Mutating a nanobody against an ArnR1-like winged helix-turn-helix protein

The target is an ArnR1-like winged helix-turn-helix domain-containing protein.

Target sequence: MAEYRTHMKIIGDILSTTRDDLQDEDGATVTYLIRKANVSHSRISRILKTLVSQGLLEQVDSQGSNKYKISPTGREFLQAYYKFTSFADNFGLNI

Starting nanobody, numbered sequentially along the chain: QVQLVESGGGLVQAGGSLRLSCAASGSISDIEQMGWYRQAPGKQRELVATIDIIDLPNYADSVKGRFTISRDNAKNTVYLQMNSLKPEDTAVYYCRHYDDDDDSSTAYWGQGTQVTVSS

Predicted structure:
């Protein structure tokens, strides 16, 4: 059974997957992200729509396949998130 | 094997509308993506619109605001509503479905349906 994650941790896992652990160099499908980030279809649907609308993820066409890839703004967001969690760890806070 | 059957093409006046349909049959599983591509004479096949399993569409810039993609999962059918048609939209429109899983990815193409927009 997977450990319970905060909403922000799940977002971070999705963003980092689309940065570091791509299905291929062009991005990741929804099916890949569901499995790799261990997130339900229902939940990932809301999160992906938000991340795309806010410009943190981009939809790319990879040889006739729509895939998701972290945007430049998404990389900045993820970096800021990791800096904050590292700082929070100094106080014993789990974010 | 998946077989794709397109319908709804034809001749229409500029400013008019058409609705394309593409029905999938055969060994159907949850398809990752459904979509439409088009090819005008002398040009490369280009993306028109896609929709994935979370119903998030992606449109080519040239059709945004005029075309709407939708799907009916119960019928394994994808639709393209084309409004405000222009002569530049004249092309053969191809349905494409894409299935992706851990072991393989498979693309399916229809035979195409002609759309002709007269001025």
């Amino acid at each position: 059974m997977a450990e319970y994650r905060t909403h922000m941790k799940i977002i971070g896992d999705i963003l980092s997957t689309t940065r570091d652990d791509l299905q291929d160099e062009d991005g990741a499908t929804v099916t890949y992200l569901i499995r790799k980030a261990n997130v339900s279809h229902s939940r990932i649907s809301r999160i992906l729509k938000t991340l795309v609308s806010q410009g943190l993820l981009e939809q790319v066409d990879s040889q006739g396949s729509n895939k998701y890839k972290i945007s430049p703004t998404g990389r900045e967001f993820l970096q800021a998130y990791y800096k904050f969690t590292s700082f929070a760890d100094n106080f014993g806070l789990n974010i | 094997q998946v077989q794709l059957v397109e319908s709804g093409g034809g001749l229409v006046q500029a400013g008019g509308s058409l609705r394309l349909s593409c029905a999938a049959s055969g060994s159907i599983s949850d398809i990752e993506q459904m979509g439409w591509y088009r090819q005008a004479p002398g040009k490369q096949r280009e993306l028109v619109a896609t929709i994935d399993i979370i119903d998030l569409p992606n449109y080519a810039d040239s059709v945004k605001g005029r075309f709407t993609i939708s799907r009916d999962n119960a019928k394994n059918t994808v639709y393209l509503q084309m409004n405000s048609l222009k002569p530049e939209d004249t092309a053969v429109y191809y349905c494409r479905h894409y299935d992706d899983d851990d072991d393989s990815s498979t693309a399916y193409w229809g035979q195409g349906t002609q759309v002709t927009v007269s001025s």

All structures and binding effects here are computed, and would need experiments to confirm them.

Round 1. The first mutation is L56->N, in the binder's CDR2 loop, where leucine rests against target V52, Q59 and Y68. For this variant, predicted affinity declines, and the starting nanobody remains the working design. No reliable bound structure emerges, but a polar amide probably suits the nonpolar valine and tyrosine ring less well than leucine does.

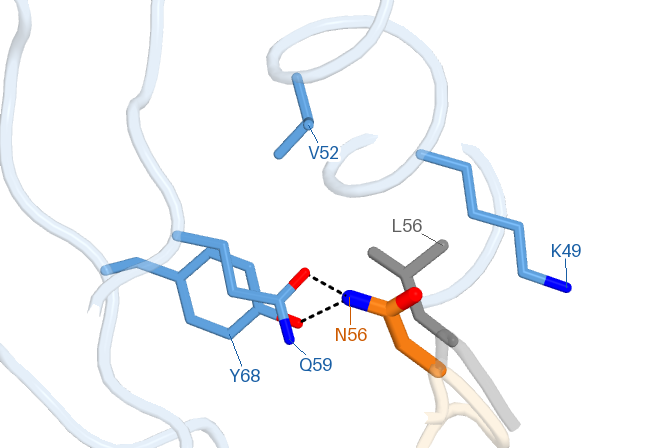
L56->N, with the old side chain gray, the new one orange and target K49, V52, Q59 and Y68 blue. In every panel, a dashed line is a polar contact in that particular model; the text goes by what most predictions agree on, which may be fewer bonds.

Round 2. T50->H changes a residue that grazes target N66, and D100->E lengthens a CDR3 side chain hydrogen-bonded to target Q23 and T29. The predicted effect on binding is positive, and both are kept. H50 meets target D61, S65 and N66. E100 lies against target T29 and T31 and hydrogen-bonds to T31 and the V30 and T31 backbone, taking over backbone bonds from binder E32. Its longer reach may help, though either mutation could be responsible.

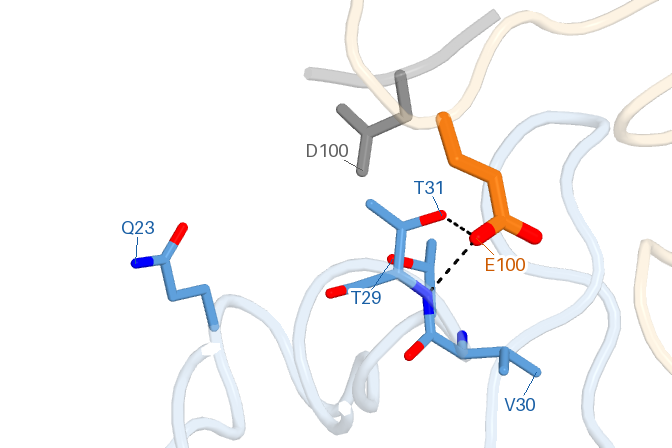
D100->E beside target Q23, T29, V30 and T31.

Round 3. E32->Y, I54->F and E100->V come together. Binder E32 now has no steady contact, I54 touches target V30, S45 and L48, and E100 bonds to target V30 and T31. With these mutations, the complex is predicted to form far less readily. Its geometry is uncertain, but valine cannot make glutamate's side-chain hydrogen bonds, and phenylalanine may crowd the helical surface.

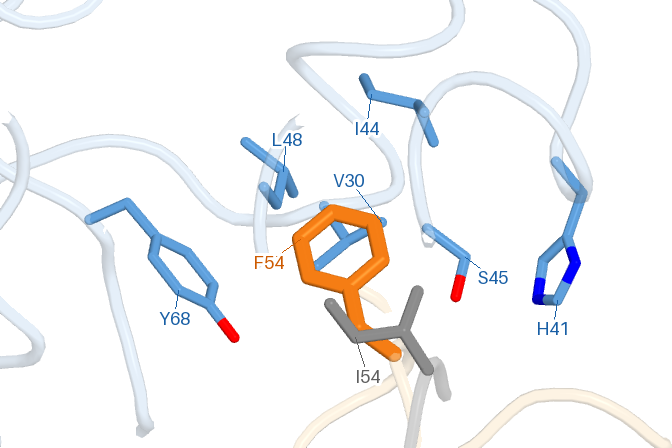
I54->F, overlaid on the earlier pose, with target V30, H41, I44, S45, L48 and Y68.

Round 4. R96->V replaces an arginine bonded to the backbone of target G64, while D102->L replaces an aspartate with no steady partner in the working design. The computed verdict is greatly reduced binding. The variant cannot be placed reliably, leaving it unclear which mutation is responsible.

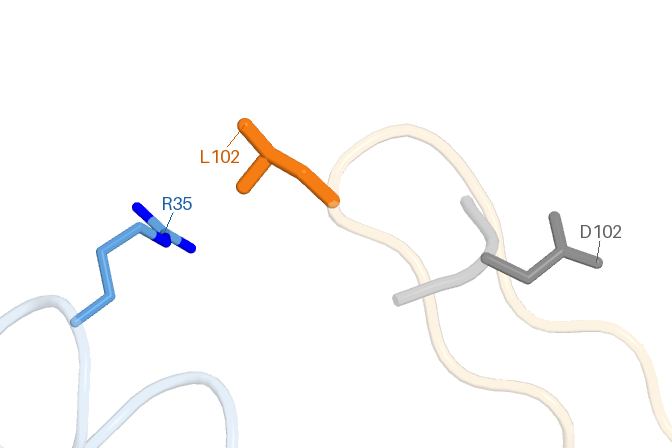
D102->L, overlaid on the earlier pose, near target R35.

Round 5. L56->Y alters the leucine lying against target K49, V52, Q59 and Y68, and Y98->L removes a ring resting on target S65. Against the working design, predicted binding is much weaker. The new contacts are unknown; tyrosine may be too large at 56, or leucine may cover the target serine poorly.

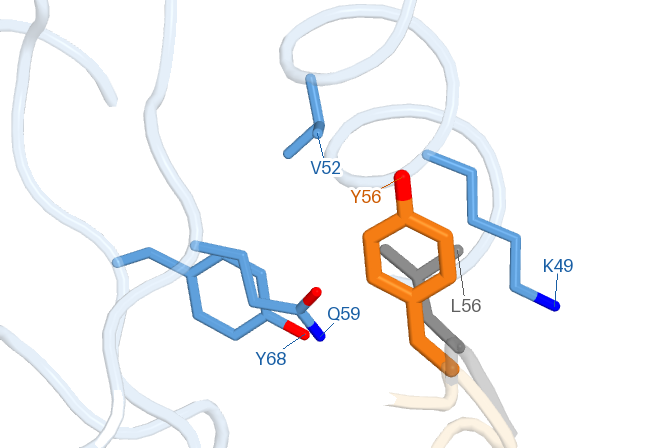
L56->Y among target K49, V52, Q59 and Y68.

Round 6. Y98->G removes the side chain on target S65, and D101->I changes a residue that only brushes target T31. The modelled complex is likely far looser than with the working design. No dependable pose results, but glycine could both sacrifice packing and make CDR3 too flexible.

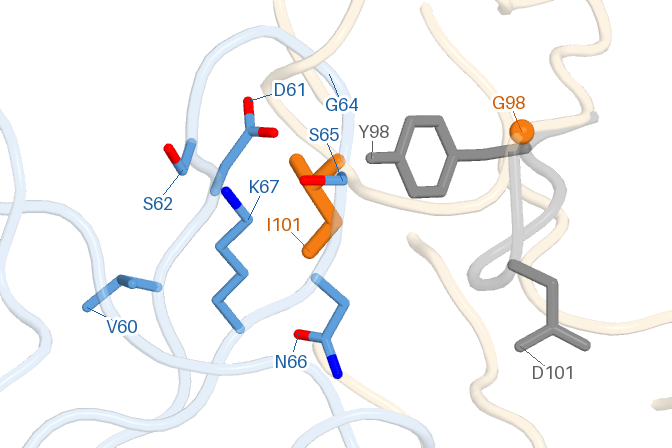
D101->I and Y98->G, overlaid on the earlier pose, with target V60 to S62 and G64 to K67.

Round 7. Q33->S shortens a CDR1 residue bonded to the backbone of target N66, and L56->Y again replaces the leucine beside target V52 and Y68. For this variant, predicted affinity declines sharply, and its placement is unresolved. A second loss involving Y56 casts suspicion on the ring, although serine may also fall short of the target backbone.

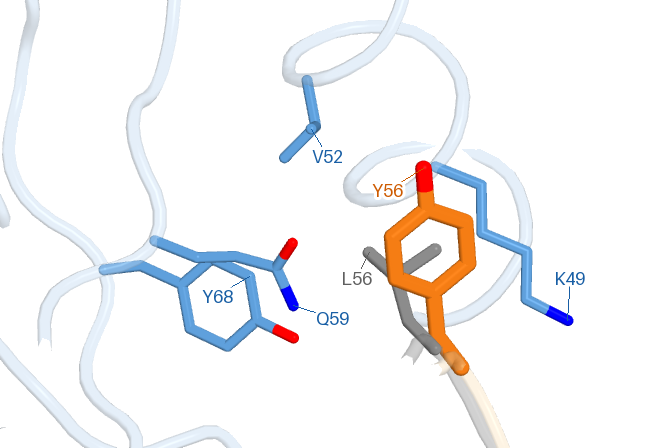
L56->Y, overlaid on the earlier pose, with target K49, V52, Q59 and Y68.

Round 8. R96->K and E100->D preserve charge at residues bonded to target G64 and to target V30 and T31, respectively. The predicted effect on binding is strongly negative. No contacts can be assigned, but charge alone appears insufficient: reach or hydrogen-bond geometry probably matters at one or both positions.

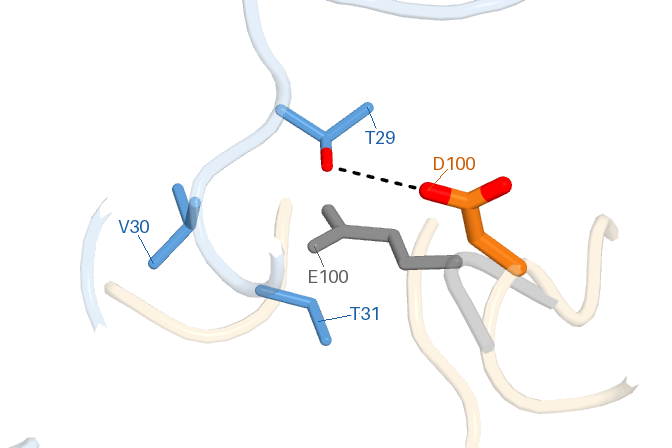
E100->D beside target T29, V30 and T31.

Round 9. I53->F enlarges a residue touching target V30 and H41, while Y98->L replaces the ring on target S65. Upon these mutations, the complex is expected to form much less readily. Without a trustworthy structure, crowding at 53 cannot be distinguished from lost packing at 98.

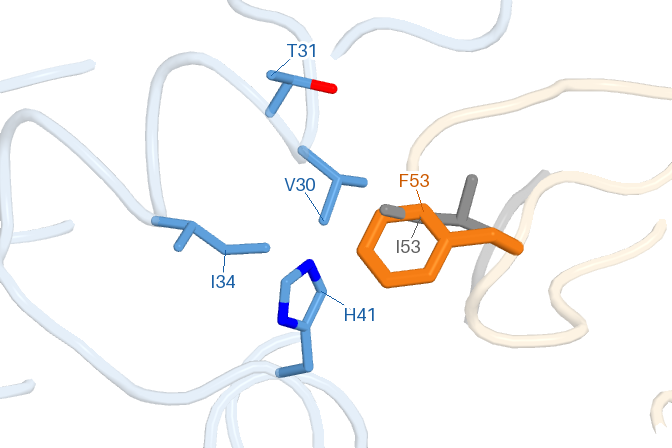
I53->F near target V30, T31, I34 and H41.

Round 10. D52->N neutralizes an aspartate hydrogen-bonded to target N66 and Y68, and Y98->L again changes the neighbor of target S65. The computed verdict is greatly reduced binding, with no settled pose. Asparagine swaps an accepting oxygen for a donor group, which could upset those bonds, but Y98->L has accompanied other large losses and may suffice.

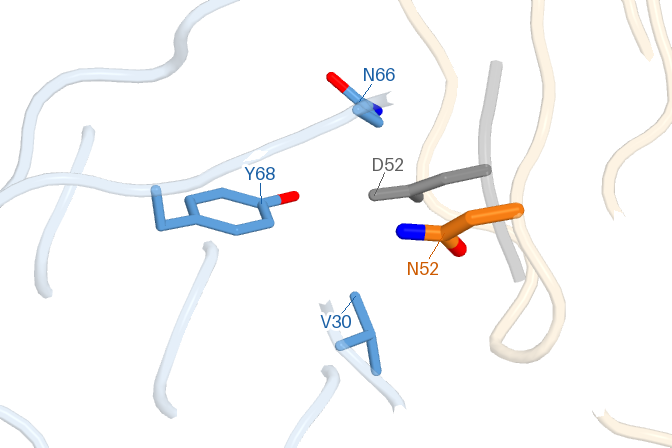
D52->N with target V30, N66 and Y68.

Round 11. Q33->Y, D52->Y and R96->S replace hydrogen-bonding residues: Q33 and D52 engage target N66, D52 also engages target Y68, and R96 reaches target G64. Relative to the working design, predicted binding is far weaker. The arrangement is uncertain, though two added rings plausibly overfill the space around target N66.

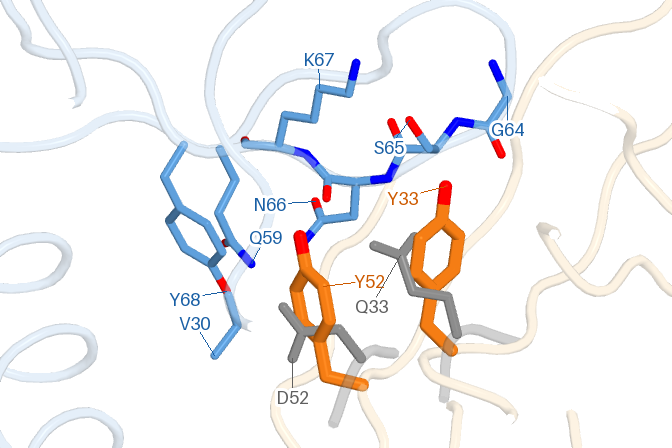
D52->Y and Q33->Y, overlaid on the earlier pose, with target V30, Q59 and G64 to Y68.

Round 12. H50->T restores threonine where histidine contacts target D61, S65 and N66. The modelled complex is likely tighter than with the working design, and the mutation is kept. T50 only grazes target N66, and binder L56 loses a backbone bond to target Q59, so the contacts do not explain the gain. Only D100->E now differs from the start, which credits it with the improvement in round 2.

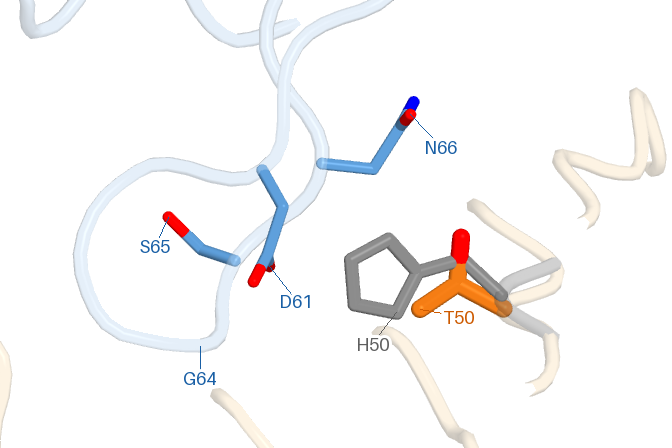
H50->T beside target D61, G64, S65 and N66.

Round 13. D30->E and D103->P change residues without steady target contacts, while R96->V removes the hydrogen bond to target G64. For this variant, predicted affinity improves, and all three are carried forward. V96 and binder W109 now sit against target G64, and binder Q33 gains contact with target S65. Nonpolar packing may suit the exposed glycine, and proline may stiffen CDR3, but no mutation is isolated. The loss in round 4 may therefore reflect D102->L or the different background, which included H50.

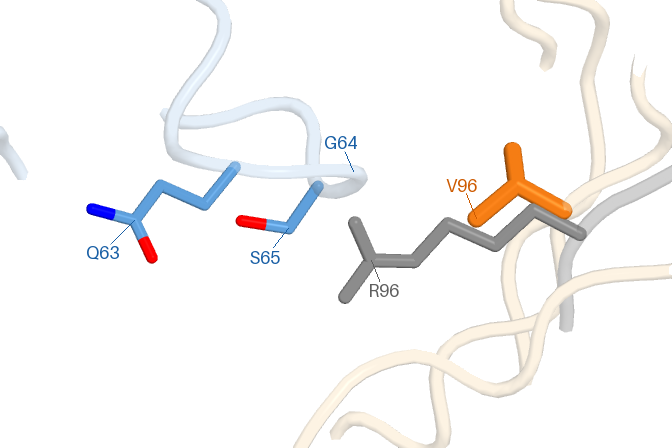
R96->V beside target Q63, G64 and S65.

Round 14. I31->Y, N58->F and A107->K are combined. Binder I31 brushes target T31, N58 touches target Q59 and bonds to N66, and A107 rests on target G64. The predicted effect on binding is strongly negative. Y31 meets target T31, F58 lies along target Q59 to D61, and K107 bonds to the backbone of target Q63. However, the bond from 58 to target N66 disappears, and binder Y37, V96 and W109 lose their packing against target G64. These losses probably outweigh the additions.

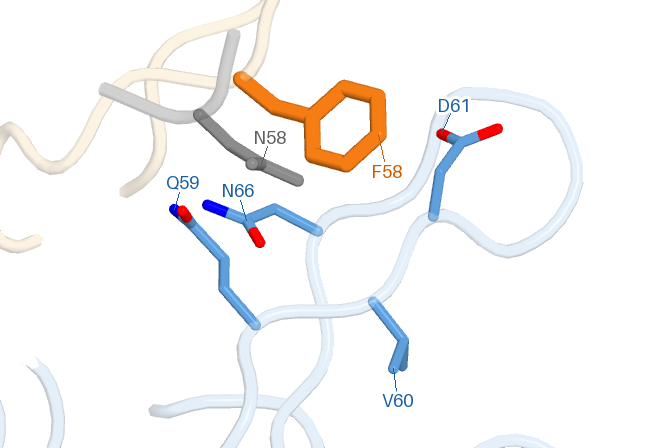
N58->F with target Q59, V60, D61 and N66.

Round 15. Q33->N shortens by one carbon the side chain that touches target S65 and bonds to the N66 backbone. Upon this mutation, the complex is predicted to form far less readily. No clear binding mode emerges, but since the amide is retained, insufficient reach is the likely cause.

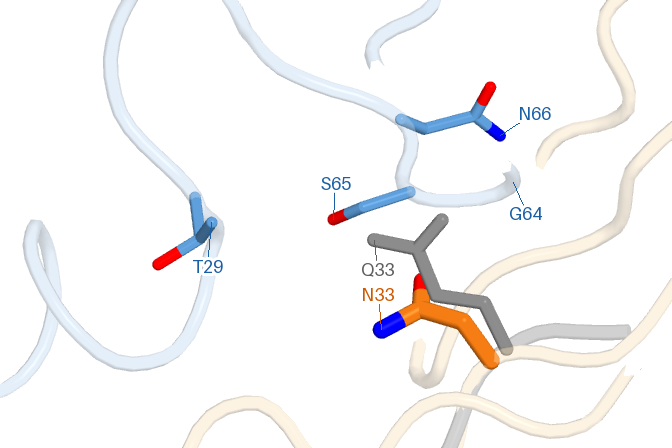
Q33->N with target T29, G64, S65 and N66.

Round 16. D52->E lengthens the acid bonded to target N66 and Y68. I53->W enlarges a residue that touches target V30 and bonds through its backbone to target H41. The computed verdict is greatly reduced binding. The fit is undetermined, and either larger side chain might push CDR2 away.

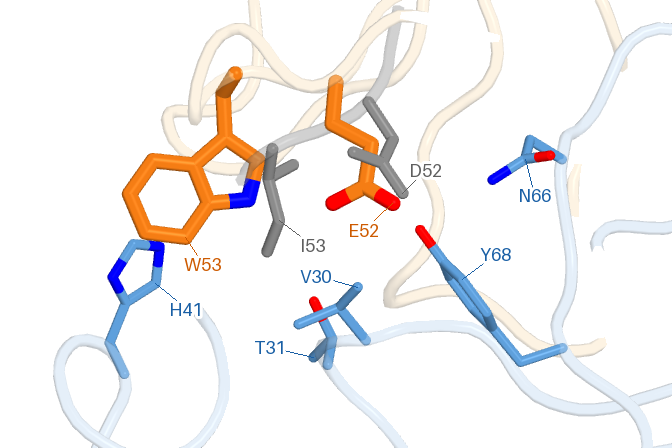
I53->W and D52->E, overlaid on the earlier pose, with target V30, T31, H41, N66 and Y68.

Round 17. L56->I moves the branch point of the side chain nestled against target K49, V52, Q59 and Y68. Compared with the working design, predicted binding is much weaker, and the new contacts cannot be resolved. Together with the asparagine and tyrosine variants, this suggests that the site selects leucine's shape as well as its hydrophobicity.

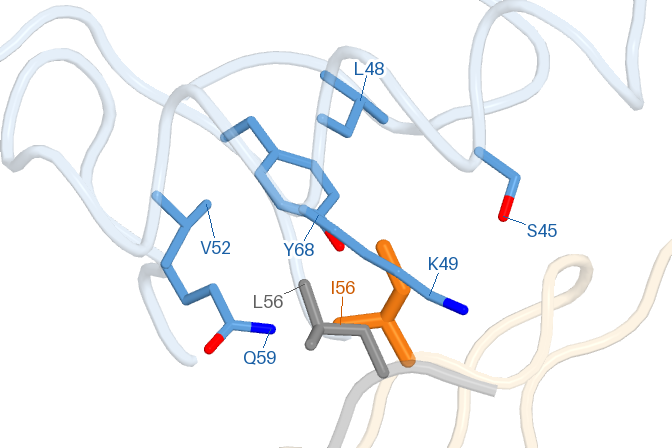
L56->I among target S45, L48, K49, V52, Q59 and Y68.

Round 18. D52->V puts a nonpolar side chain in place of the aspartate bonded to target N66 and Y68. The modelled complex is likely far looser than with the working design. Although no reliable structure shows it, valine presumably leaves those polar target groups without a partner.

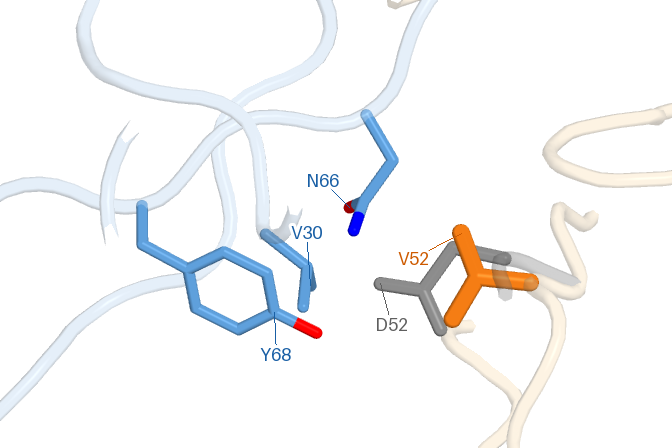
D52->V, overlaid on the earlier pose, with target V30, N66 and Y68.

The best design is that of round 13, carrying D30->E, R96->V, D100->E and D103->P. It is predicted to bind far better than the start, with moderate confidence in its modelled interface.

Final sequence: QVQLVESGGGLVQAGGSLRLSCAASGSISEIEQMGWYRQAPGKQRELVATIDIIDLPNYADSVKGRFTISRDNAKNTVYLQMNSLKPEDTAVYYCVHYDEDDPSSTAYWGQGTQVTVSS

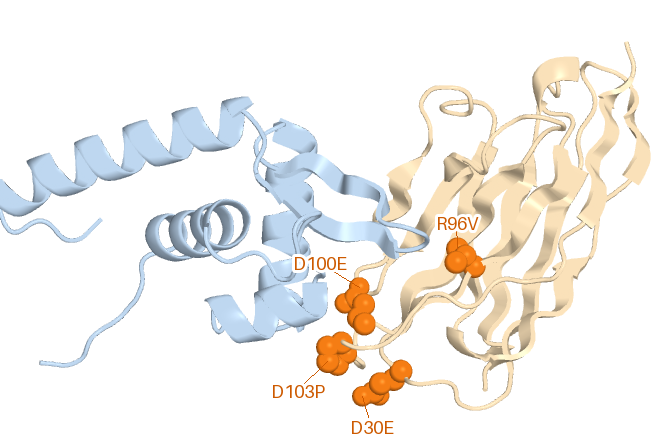
The final complex, with the target pale blue, the binder pale orange and side chains that differ from the start as orange spheres.

Against this target, the predictions favor polar side chains of the proper reach: glutamate at binder 100 for target T29 and T31, glutamine at 33 for the target N66 backbone, and aspartate at 52 for target N66 and Y68. They also favor leucine at 56 against target V52 and Y68. Each of these preferences rests on designs differing at one position.

Less certainly, because the mutations came in groups, the predictions favor binder I53 and I54 against the target helices, N58 bonded to target N66, and Y98 on target S65. Binder Y37, V96, A107 and W109 together cover target G64 in the best design.

The predictions argue against shortening binder 33, making 52 nonpolar, reshaping 56 or placing histidine at 50. Every combination that adds a large aromatic side chain to CDR2 also fares poorly, so the favored binder keeps that loop closely fitted without extra bulk.